# Building a minibinder around an exposed leucine

A leucine juts from a helix of the target, a bacterial N-acetyltransferase domain-containing protein, and a 66-residue minibinder closes two helices around it.

Target sequence: MFTLETLSAIDNATYLQKLEIADFLFEHLDQYGDPKEDIMRCLDYALDQAADKGGFSVLAREEGKVVGVVVVNKTGMSGYIPENIIVYIAVDASQRGKGMGKKLMQTAIDMAHGDVALHVEPDNPAKILYEKLGFENKYLEMRLKR

Starting binder: SPAREFIEWVIKIASEFPPEERGKAEEVLRDGERMLRRDYPKLSPKEMEEYLRLLRELFEEAMRKQ

All structures here are predicted, and every verdict on binding comes from scoring their interfaces, with nothing measured.

That leucine is target L16, ringed by binder W9 and I13 from helix 1 and V28, D31 and M35 from helix 2. Farther along, binder D39 and Y40 meet target R61 and G64. Each design makes one or more swaps in the template, the best binder so far.

## Helix 1 and the rim of the site

The first design is W9L/D31Q. Binder W9 lies across target L16, L19 and E20 and hydrogen-bonds to D23, while binder D31 touches target T14 and L16 and hydrogen-bonds to T14. Predicted affinity falls sharply, and the binder cannot be placed reliably. Leucine lacks both the broad ring and the NH donor of tryptophan, a plausible cause, although either swap could be responsible.

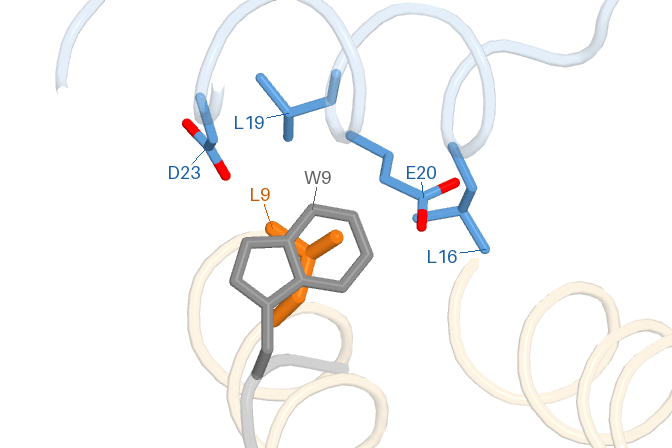
W9L, with the old side chain in gray, the new one in orange and target L16, L19, E20 and D23 in blue. Here and below, any dashes link polar atoms that lie close in one sampled model; the text follows the consensus of the predictions, so the two can differ.

P2V/F6M changes the start of helix 1, where P2 grazes target E63 and F6 grazes target E20. The pair scores far below the template and yields no dependable pose. Such faint contacts do not explain so large a loss.

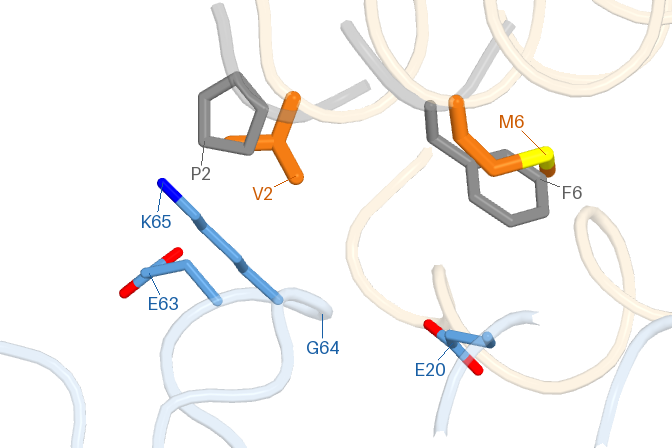
P2V/F6M near target E20, E63, G64 and K65.

Y40N replaces the tyrosine in the loop after helix 2, which rests on target G64. Predicted affinity falls steeply, leaving the binding geometry uncertain. Glycine exposes backbone that a flat ring can cover, and asparagine is probably too small and polar for that role.

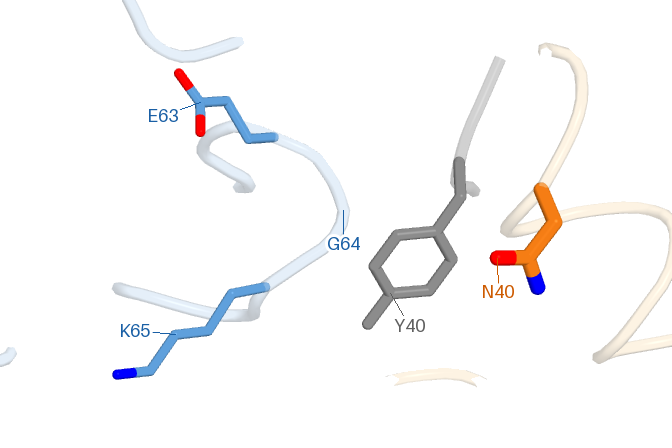
Y40N beside target E63, G64 and K65.

P2A alters only the proline that skims target E63. The design scores about level with the template, which is retained. Alanine makes the same glancing contact, suggesting that the proline ring is dispensable.

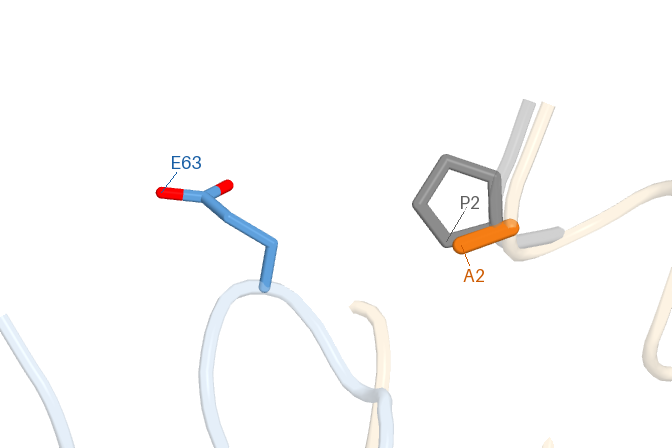
P2A with target E63.

F6V puts a small branched side chain in place of the ring that brushes target E20. It scores far below the template, with no trustworthy placement. The phenylalanine may support the binder's own packing, since its target contact seems too slight to account for the result.

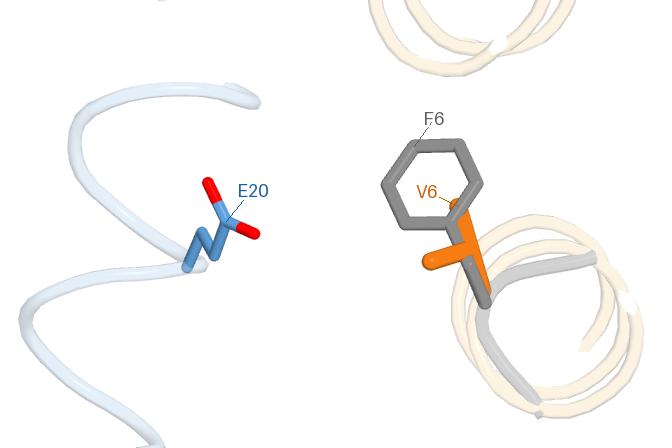
F6V laid onto the earlier design's pose, with target E20.

## The hydrophobic patch around target L16

I13S changes a helix 1 residue that nestles against target L16 and L19. Predicted affinity falls a long way. Serine hardly reaches either leucine, and although binder V28 picks up target Y15, this apparently cannot replace the lost nonpolar packing.

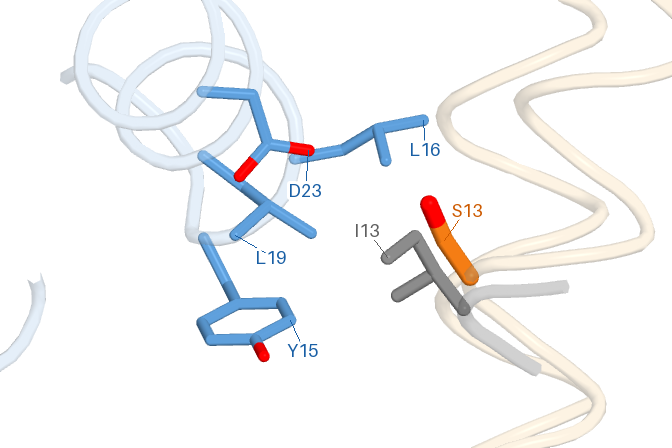
I13S facing target Y15, L16, L19 and D23.

I13L offers the same target leucines an isomer of the original residue. This design scores far below the template, and its pose is unresolved. Hydrophobicity alone seems insufficient: isoleucine branches at the beta carbon, leucine one carbon farther out, and that shape may matter.

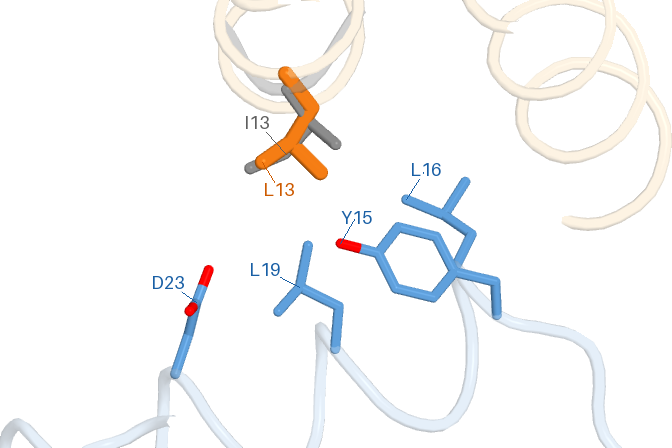
I13L facing target Y15, L16, L19 and D23.

M35F/Y40F alters the helix 2 methionine lying against target L16 and Q17, together with the tyrosine over target G64. A large fall in predicted affinity follows, and no convincing complex emerges. A rigid ring may fit poorly where methionine can flex, or the tyrosine hydroxyl may matter; the pair leaves this open.

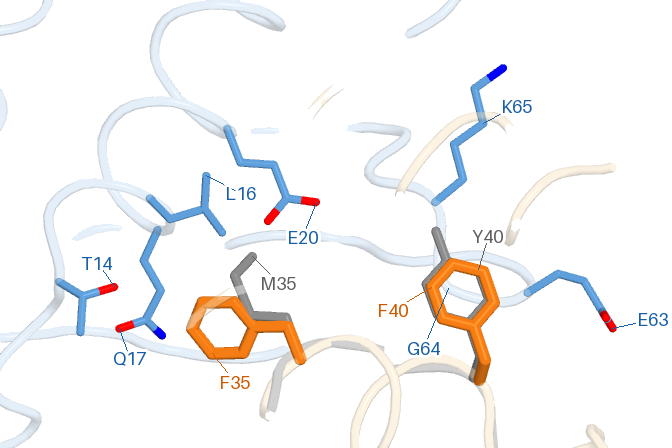
M35F/Y40F with target T14, L16, Q17, E20 and the E63 to K65 stretch.

## Helix 2 and the loop beyond it

K42G removes a loop side chain that has no lasting contact with the target. Predicted affinity rises, and this design becomes the template. Glycine makes no steady contact either, but binder M35 now reaches target E20. The effect is presumably indirect, perhaps because glycine lets the loop settle differently.

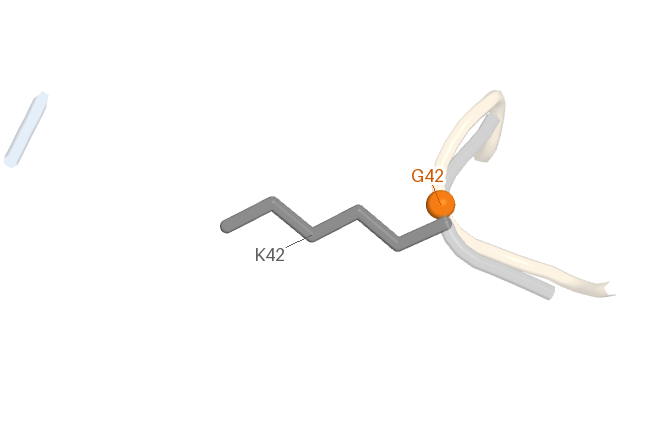
K42G, with no target residue close enough to draw.

V28I adds a carbon to a helix 2 side chain that leans on target L16. It scores above the template and is carried forward with K42G. Isoleucine keeps L16 and also meets target Y15, so it likely buries more nonpolar surface while preserving the branched shape.

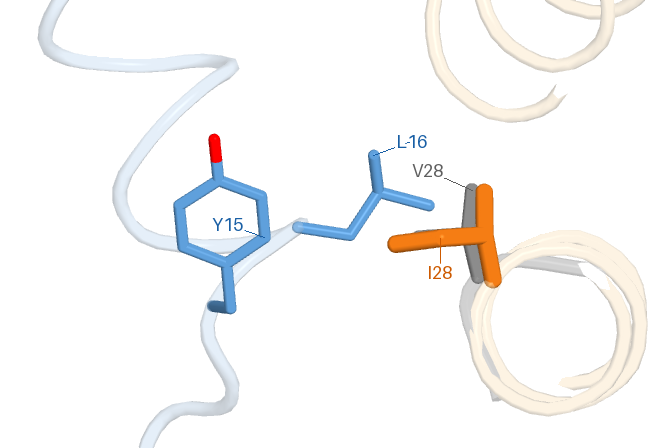
V28I beside target Y15 and L16.

R38N removes a positive charge on helix 2 that sits close to the equally positive target R61. Predicted affinity is essentially unchanged, and the template keeps R38. Asparagine finds no regular partner, so any repulsion it relieves is probably minor.

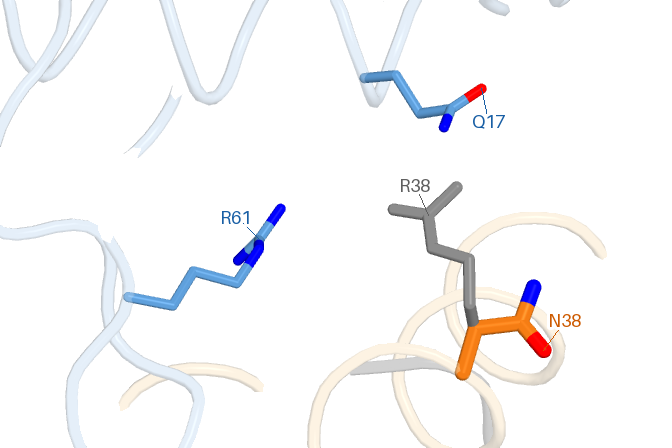
R38N near target Q17 and R61.

Y40D puts an acid in place of the loop tyrosine, which in this template covers target E63 and G64. The design scores far below the template and cannot be positioned with confidence. As with asparagine, losing the ring is the likely problem, and a negative charge near E63 may add to it.

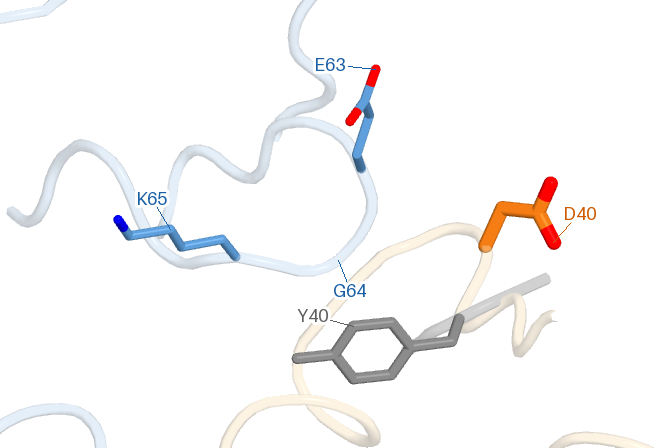
Y40D laid onto the earlier design's pose, with target E63, G64 and K65.

## Between the leucines and the charged strands

I13V/D39Y trims the residue against target L16 and L19 and replaces an aspartate on helix 2. That aspartate forms a salt bridge with target R61 but also lies near the acidic target E5 and E20. Predicted affinity rises, and both swaps enter the template.

V13 retains both leucines, while Y39 lies against target E5 and R61 and hydrogen-bonds to that glutamate. Binder R38 loses its proximity to R61 and forms a salt bridge with target E5, and the binder's own E5 pairs with target K65. Exchanging an acid for a neutral hydrogen-bond donor plausibly suits this partly acidic surface, but neither swap is tested alone, so the credit stays with the pair.

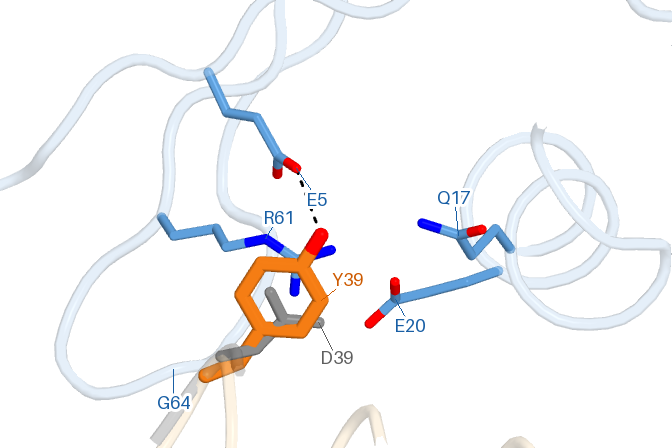
D39Y among target E5, Q17, E20, R61 and G64.

Y40W enlarges the ring resting on target G64. Predicted affinity holds about steady, so tyrosine stays. Tryptophan still covers G64 and adds a hydrogen bond to the backbone of target E63. Set beside asparagine and aspartate, it suggests that the aromatic face counts for more than an extra polar contact.

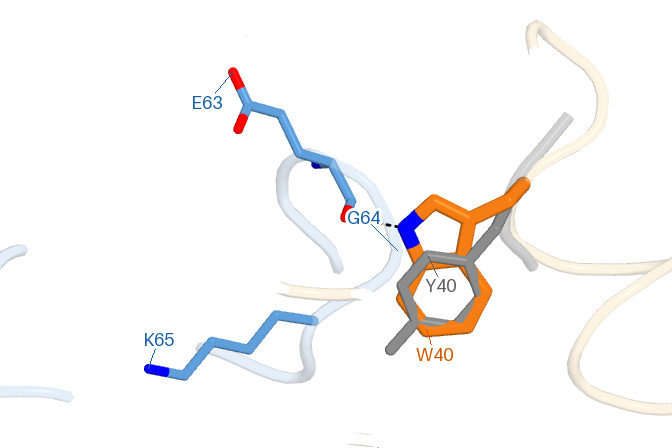
Y40W beside target E63, G64 and K65.

## Along helix 1

V13L lengthens the valine that touches target L16 and L19. The result scores far below the template. Leucine holds L19 but loses L16, and the salt bridge from binder E5 to target K65 disappears. Leucine has now fared badly in two backgrounds, strengthening the inference that this position prefers a nonpolar, beta-branched residue.

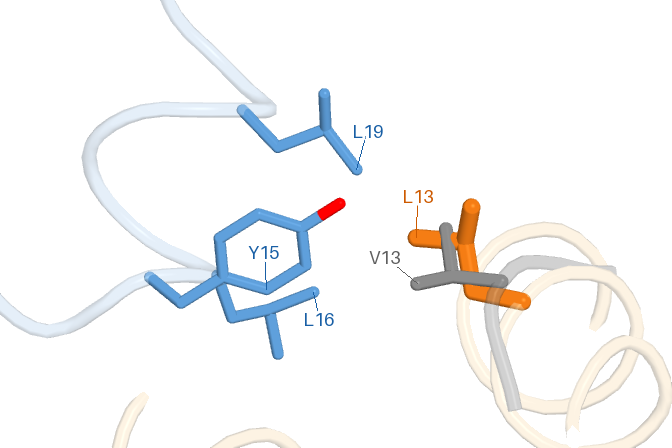
V13L facing target Y15, L16 and L19.

F6L exchanges the ring at the fringe of target E20 for an aliphatic side chain. Predicted affinity falls, and the swap is dropped. Leucine has no persistent target contact; binder M35 loses target Q17, while binder Y39 gains a hydrogen bond to target R61. These shifts fit the idea that phenylalanine helps organize the interface indirectly, in a way that neither valine nor leucine reproduces.

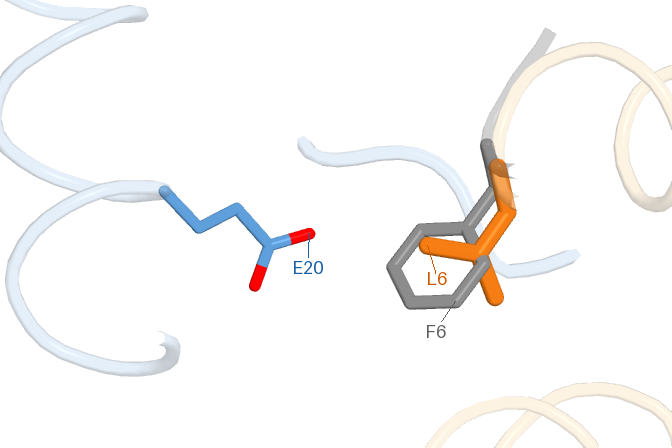
F6L with target E20.

## The interface as a whole

The best design is I13V/V28I/D39Y/K42G, with a predicted affinity far above that of the start and a confidently modelled interface.

Final binder: SPAREFIEWVIKVASEFPPEERGKAEEILRDGERMLRRYYPGLSPKEMEEYLRLLRELFEEAMRKQ

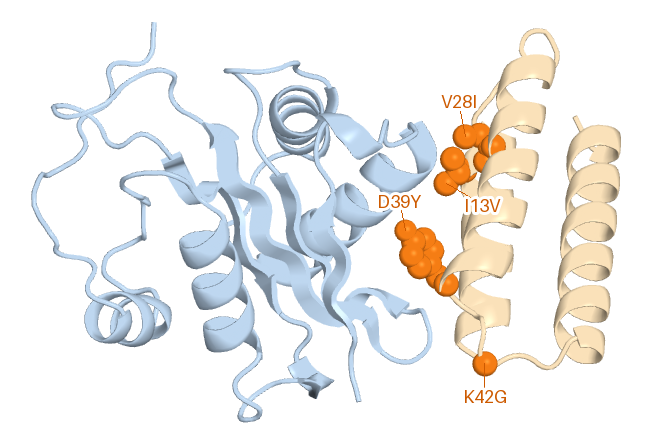
The whole final complex, with the target in pale blue, the binder in pale orange and side chains that differ from the start as orange spheres.

The predictions favor a closely fitted nonpolar cover over target Y15, L16 and L19, with valine or isoleucine at binder position 13 and isoleucine at 28. Binder W9, D31 and M35 complete the ring around L16, with W9 hydrogen-bonding to target D23 and D31 to target T14. They appear worth keeping, though each is changed only as part of a pair.

At the charged strands, the favored arrangement has tyrosine at binder position 39, introduced together with V13, and salt bridges from binder R38 to target E5 and from binder E5 to target K65. Position 40 does best with tyrosine or tryptophan over target G64. Away from the main contacts, the predictions favor phenylalanine at 6 and glycine at 42. They argue against serine or leucine at 13, asparagine or aspartate at 40, and smaller aliphatic side chains at 6.